# Nanobody mutations against a Flavobterium DUF4907 protein

A lysine that follows three consecutive isoleucines stands out at this site, a long, charged side chain beside a hydrophobic stretch of strand. It belongs to the target, a DUF4907 domain-containing protein from Flavobterium.

Target sequence: MTTTNINTNSFWNFFQKLFLGSKQLQIVALVLFTTLFIACNKQPNTTLASIKTPTGWGYTISHNDKIIIKQSIIPVIDKNVSFRSEKDALKVGQLVIEKLNNNLSPTITKNDLNLLSIQL

Starting nanobody: QVQLQESGGGLVQPGGSLRLSCAASGFTFDDYHMSWVRQAPGEGREWVSAIFAYGGPAFYAKSVKGRFTIARDNVKNTLYLLMDSLKSDDTAVYYCAKLSDYGAGPLDSWGQGTQVTVSS

The structures and binding changes described here may be plausible, but all are computed and none is measured. Numbering runs sequentially along each chain and follows no antibody scheme. Each step mutates the parent, the best binder so far, within its binding loops CDR1, CDR2 and CDR3.

## Step 1: tryptophan in place of Tyr102

Is this variant a stronger binder than the starting design, or a weaker one? Neither; it is predicted to bind about equally, and the parent stays. The mutation enlarges an aromatic ring in CDR3, but neither design can be placed reliably on the target, so contacts offer no explanation.

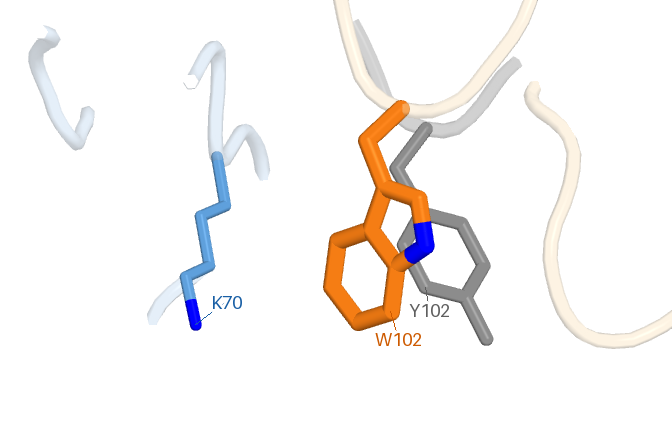
Tryptophan in place of Tyr102 near target Lys70, with the old side chain gray, the new one orange and the target blue. Here and below, any dashes link polar atoms that lie close in one sampled model; only those that persist from model to model count as bonds in the text.

## Step 2: phenylalanine in place of Leu107

What happens to binding when the binder carries Phe107? Predicted binding improves, and this variant becomes the parent. Where the leucine design has no dependable placement, the new CDR3 ring rests against target Thr107. Its broad face may help the loop settle there.

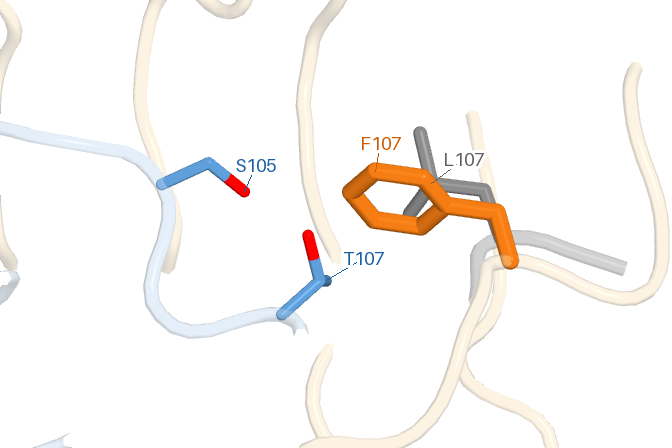
Phenylalanine in place of Leu107, with target Ser105 and Thr107.

## Step 3: leucine in place of Pro57, proline in place of Ala104

True or false: this pair would boost affinity? False; predicted affinity goes down. In the parent, CDR2 Pro57 lies against target His63 and Ile68. In CDR3, Ala104 touches target Val96 while its backbone hydrogen-bonds to target Gln71 and the Ile108 backbone. The variant's placement is uncertain. Proline lacks a backbone NH and could disrupt that bonding, but this step cannot separate the mutations, and neither is kept.

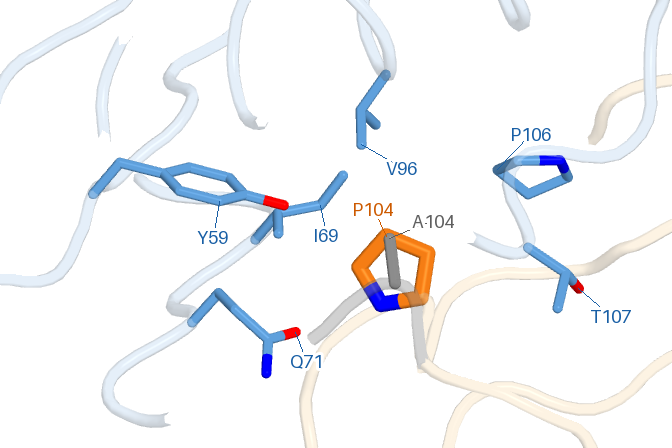
Proline in place of Ala104, with target Tyr59, Ile69, Gln71, Val96, Pro106 and Thr107.

## Step 4: tryptophan in place of Tyr102

Judge Trp102 on the Phe107 parent: does binding drop? No, it holds steady in the prediction, and tyrosine stays. The tyrosine only grazes target Ile68, Ile69 and Lys70. Tryptophan lies against target Ile67 and Lys70 and forms a backbone hydrogen bond with the latter, yet this closer contact brings no clear gain.

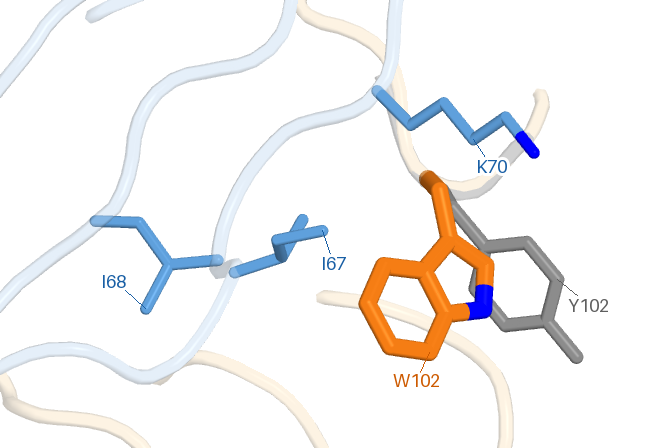
Tryptophan in place of Tyr102, with the parent overlaid on the new pose beside target Ile67, Ile68 and Lys70.

## Step 5: phenylalanine in place of His33

Which better describes the Phe33 variant, stronger than the parent or weaker? Weaker, by prediction, so histidine stays. In CDR1, His33 hydrogen-bonds to the backbone of target Ile68. Phenylalanine's ring has no polar atom to do that, which may be why the variant finds no convincing position.

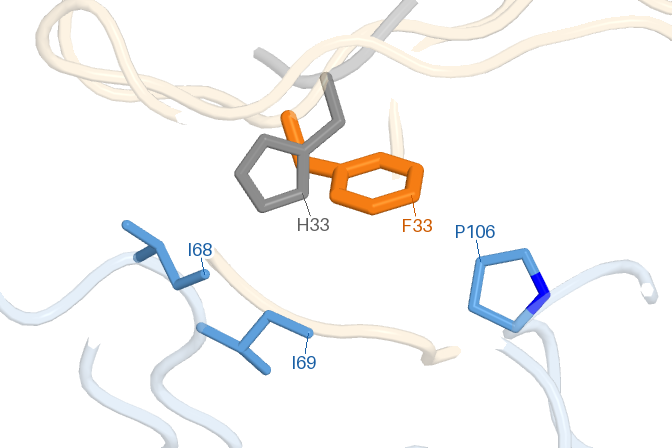
Phenylalanine in place of His33, with target Ile68, Ile69 and Pro106.

## Step 6: histidine in place of Phe107

How does binding respond when the binder carries His107? It is expected to improve, making this the new parent. Phenylalanine rests on target Thr107, whereas histidine only brushes that residue and Ser105. Elsewhere, binder Leu99 now meets target Thr107 and binder Asp101 hydrogen-bonds to target Gln71, while binder Lys65 loses its bond to target Asn103. The smaller, more polar ring may suit this hydroxyl-bearing loop and let its neighbors approach.

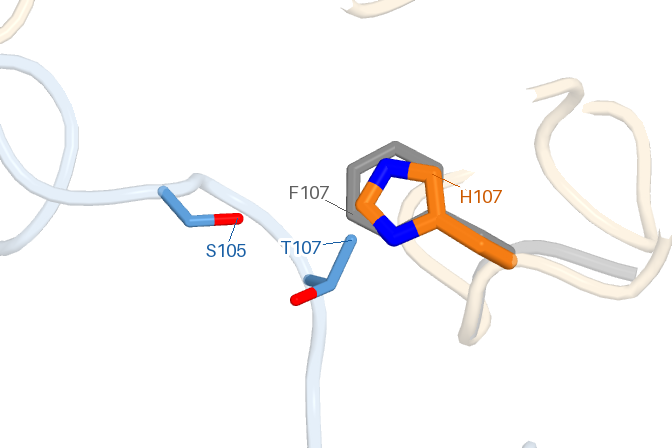
Histidine in place of Phe107, with target Ser105 and Thr107.

## Step 7: alanine in place of Asp101

True or false: Ala101 would raise affinity? False; computed affinity falls sharply, and aspartate stays. Alanine cannot supply this CDR3 residue's hydrogen bond to target Gln71 and makes no lasting contact. Binder Leu99 also leaves target Thr107, and binder Gly103 loses its backbone bond with target Lys70, although binder Lys65 regains target Asn103. Aspartate may help position the surrounding loop.

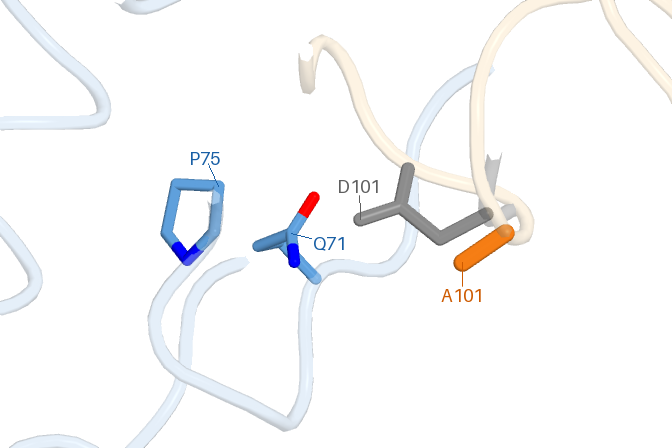
Alanine in place of Asp101, with target Gln71 and Pro75.

## Step 8: tryptophan in place of Tyr102

Judge Trp102 on the His107 parent: does binding fall? No, modelled binding stays about level, and the parent is unchanged. Both residues pair with the backbone of target Lys70. Tryptophan adds packing against target Ile67 and Lys70, but binder Asp101 loses its bond to target Gln71, so gain and loss may cancel.

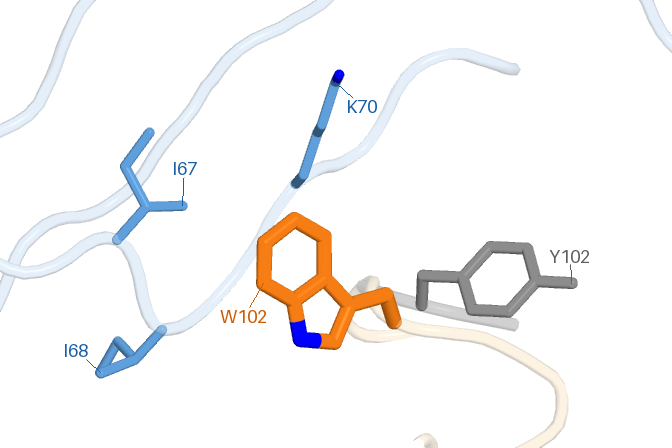
Tryptophan in place of Tyr102, with target Ile67, Ile68 and Lys70.

## Step 9: tryptophan in place of Gly103

Is the Trp103 variant stronger than the parent, or weaker? It is predicted to be far weaker and is set aside. Gly103 in CDR3 bonds backbone to backbone with target Lys70, while the variant cannot be placed with confidence. Such a close approach of the main chains probably leaves no room for a bulky ring.

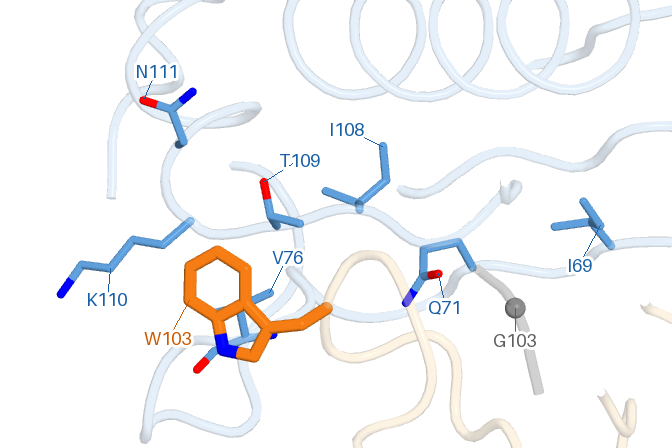
Tryptophan in place of Gly103, overlaid on the parent's pose with target Ile69, Gln71, Val76, Ile108, Thr109, Lys110 and Asn111.

## Step 10: tyrosine in place of Phe59, valine in place of Tyr102

What happens when the binder carries both Tyr59 and Val102? Predicted binding deteriorates, and neither is kept. The CDR2 ring at 59 still meets target Leu100, and valine preserves the backbone bond with target Lys70. Binder Asp101 loses its bond to target Gln71, as in step 8, but here without tryptophan's added packing. Either mutation could be responsible.

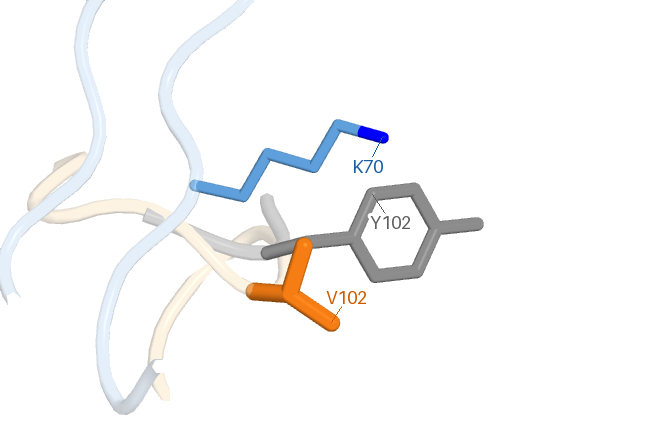
Valine in place of Tyr102, with target Lys70.

## Step 11: glutamine in place of Leu99

True or false: Gln99 would boost affinity? False; predicted affinity stays about level, and the parent stands. Leucine at this CDR3 position sits against target Thr107, which the more polar glutamine hardly reaches. Binder Phe52 also loses contact with target Pro106. The contacts do not explain why these losses cost so little.

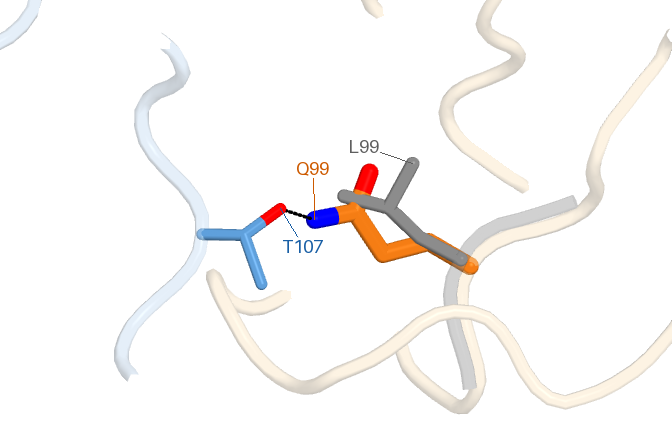
Glutamine in place of Leu99, with target Thr107.

## Step 12: glutamine in place of Leu99, tryptophan in place of Tyr102

Judge the two together: does binding drop? No, predicted binding climbs steeply, and both mutations enter the parent. Gln99 keeps leucine's contact with target Thr107 and adds a hydrogen bond to the backbone of target Pro106. Trp102 keeps tyrosine's backbone pairing with target Lys70, lies against target Ile67 and Lys70, and hydrogen-bonds to the backbone of target Ile68, which binder His33 releases.

Each mutation alone is about neutral on this same parent, so the gain belongs to the combination. Together they may seat CDR3 so that glutamine's amide and tryptophan's ring NH both reach the target backbone.

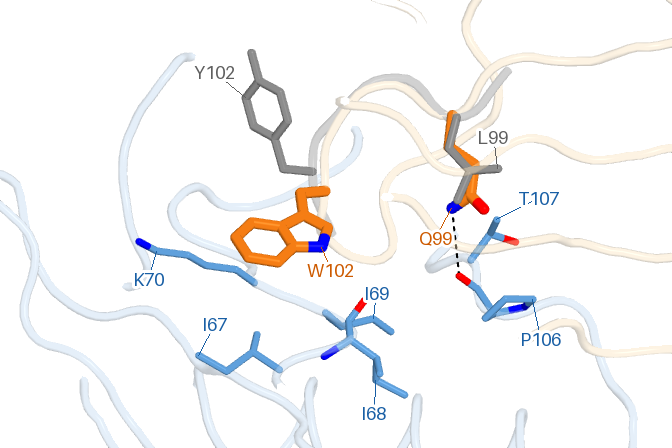
Glutamine in place of Leu99 and tryptophan in place of Tyr102, with target Ile67, Ile68, Ile69, Lys70, Pro106 and Thr107.

## Step 13: valine in place of Gln99

Which describes the Val99 variant, stronger or weaker? Much weaker in the prediction, so glutamine stays. Short, nonpolar valine keeps neither the bond to target Pro106 nor the contact with Thr107. Binder Tyr60 and Asp101 also lose their bonds to target Asn103 and Gln71, respectively. In this parent, position 99 seems to need both reach and a polar tip.

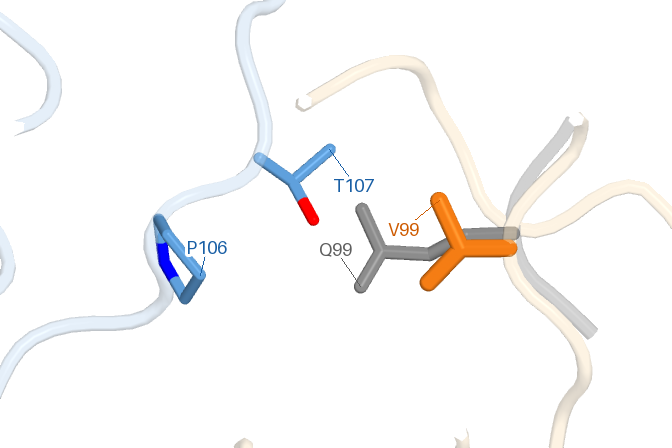
Valine in place of Gln99, with target Pro106 and Thr107.

## Step 14: glutamine in place of Gly105

What becomes of binding with Gln105 in CDR3? It is predicted to deteriorate greatly, and glycine stays. Glycine only skims target Gln71, Pro75 and Thr107, while glutamine settles against Pro75. Binder His33 regains target Ile68, and binder Phe52 meets target Leu100. However, binder Gln99 loses target Pro106 and Thr107, and binder Tyr60 loses target Asn103. Making room for the side chain appears to shift the interface.

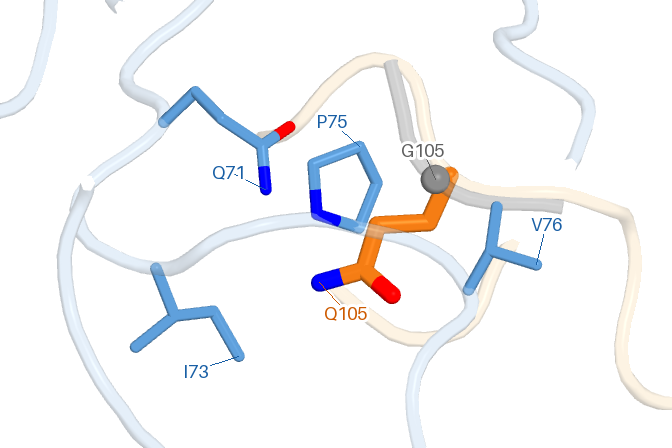
Glutamine in place of Gly105, with target Gln71, Ile73, Pro75 and Val76.

## Step 15: aspartate in place of Gly55

True or false: Asp55 would increase affinity? False; modelled affinity declines, and the parent stands. The backbone of Gly55 in CDR2 hydrogen-bonds to target Lys66, but aspartate finds no stable contact despite its complementary charge. Binder His33, Phe52 and Phe59 gain target Ile68, Leu100 and His63, respectively, while Phe52 and Gln99 lose their hold on the target's Pro106 loop. Glycine may allow a turn that aspartate disfavors.

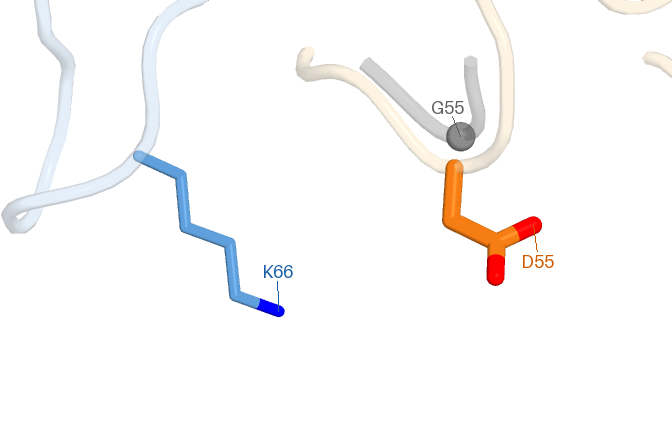
Aspartate in place of Gly55, with target Lys66.

## Step 16: valine in place of Pro57

Judge the Val57 variant: does binding drop? Yes, predicted binding drops a long way, so proline stays. Valine retains proline's contact with target Ile68 and adds target His63, and binder His33 regains its bond to Ile68. Yet binder Phe52 leaves target Pro106, and binder Gln99 leaves both Pro106 and Thr107. Proline's rigid ring may hold CDR2 in a shape that supports those contacts.

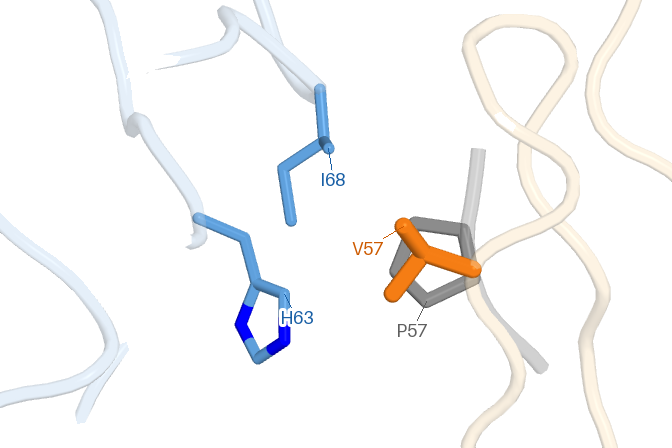
Valine in place of Pro57, with target His63 and Ile68.

## Step 17: glutamate in place of Phe59, asparagine in place of Asp101

Does this pair make a stronger binder or a weaker one? A far weaker one, as computed, and neither mutation is kept. In the parent, Phe59 lies on target Leu100 and Asp101 bonds to target Gln71; the variant has no reliable placement. A charge beside leucine could be costly, as could losing the carboxylate at 101, but their effects cannot be told apart.

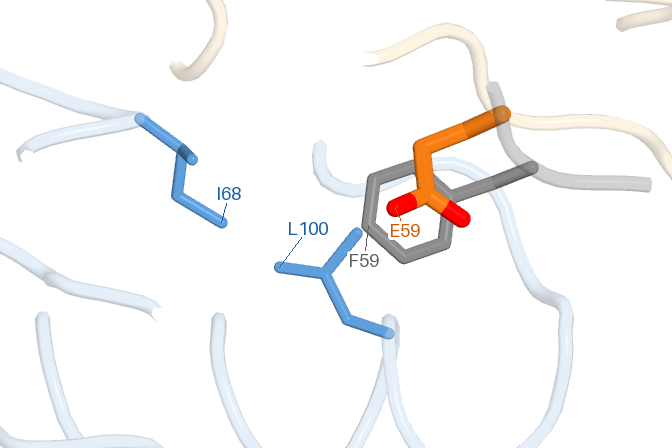
Glutamate in place of Phe59, with target Ile68 and Leu100.

## Step 18: proline in place of Ala104

What happens to binding when Pro104 is the only mutation? Predicted binding worsens severely, and alanine stays. Alanine touches target Val96 and uses its backbone to bond with target Gln71 and Ile108. With proline, the binder's position becomes uncertain. Removing the backbone NH and restricting the loop's shape plausibly break this close fit.

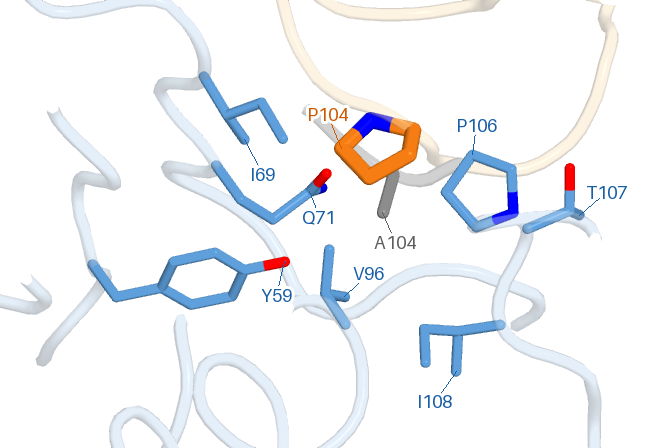
Proline in place of Ala104, with target Tyr59, Ile69, Gln71, Val96, Pro106, Thr107 and Ile108.

## Step 19: isoleucine in place of Asp101

True or false: Ile101 would boost affinity? False; expected affinity falls steeply, and aspartate stays. Isoleucine loses the bond to target Gln71 and gains no consistent contact. Binder Phe52 and Gln99 release target Pro106, and binder Tyr60 releases target Asn103, although binder His33 and Lys65 regain their earlier bonds. Since small alanine and larger isoleucine both fare badly, polarity probably matters more than size here.

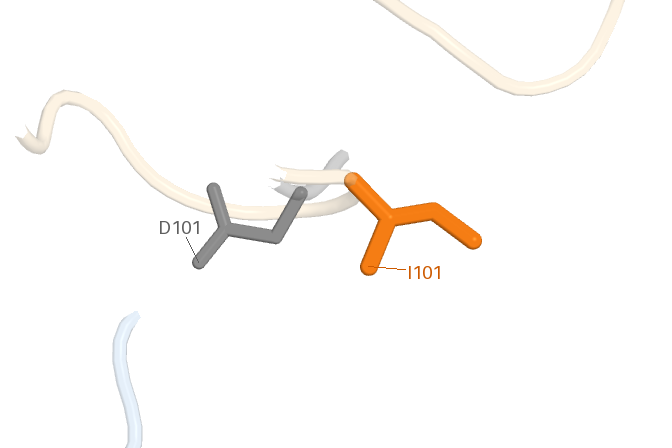
Isoleucine in place of Asp101, with the parent overlaid on the new pose and no target residue near enough to draw.

## What the predictions favor for this target

The best design is the step 12 variant, predicted to bind far better than the start. It carries glutamine in place of Leu99, tryptophan in place of Tyr102 and histidine in place of Leu107.

Final sequence: QVQLQESGGGLVQPGGSLRLSCAASGFTFDDYHMSWVRQAPGEGREWVSAIFAYGGPAFYAKSVKGRFTIARDNVKNTLYLLMDSLKSDDTAVYYCAKQSDWGAGPHDSWGQGTQVTVSS

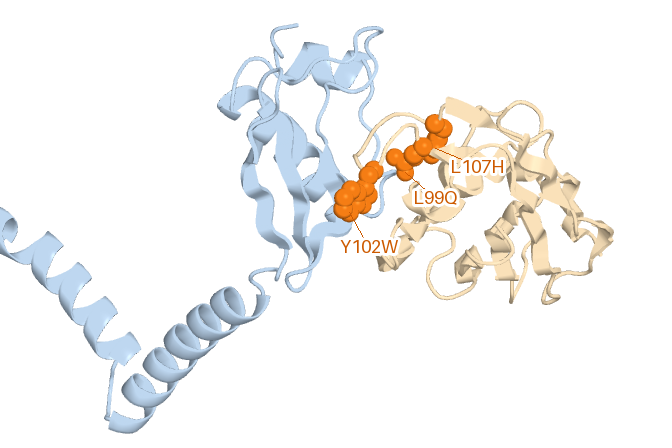
The whole final complex, with the target pale blue, the binder pale orange and side chains that differ from the start as orange spheres.

In this confidently modelled interface, CDR3 bridges the target's Ile67 to Gln71 strand and its Pro106 to Ile108 loop, largely through hydrogen bonds to the target backbone. The predictions favor a long amide at binder position 99 together with tryptophan at 102, and aspartate at 101 facing target Gln71. They favor keeping binder Gly103, Ala104 and Gly105 small, and at 107 they prefer histidine to phenylalanine or leucine despite its light contact.

CDR2 supplies much of the hydrophobic packing: Phe52 against target Ile68, Ile69 and Pro106, Pro57 against target Ile68, and Phe59 against target Leu100. The backbones of binder Tyr54 and Gly55 bond to target Lys66. From the framework, Trp47 covers target Leu104 to Pro106, and the Tyr60 backbone bonds to target Asn103. Binder positions 47, 52, 54 and 60 are never varied, so their roles rest on modelled contacts alone.

In the binder, the predictions argue against bulk at 103 or 105, proline at 104, nonpolar residues at 101, valine at 57 or 99, aspartate at 55 and, in an earlier parent, phenylalanine at 33. They favor a binder that holds the target's strand and Pro106 loop at once over one that trades that hold for new contacts elsewhere.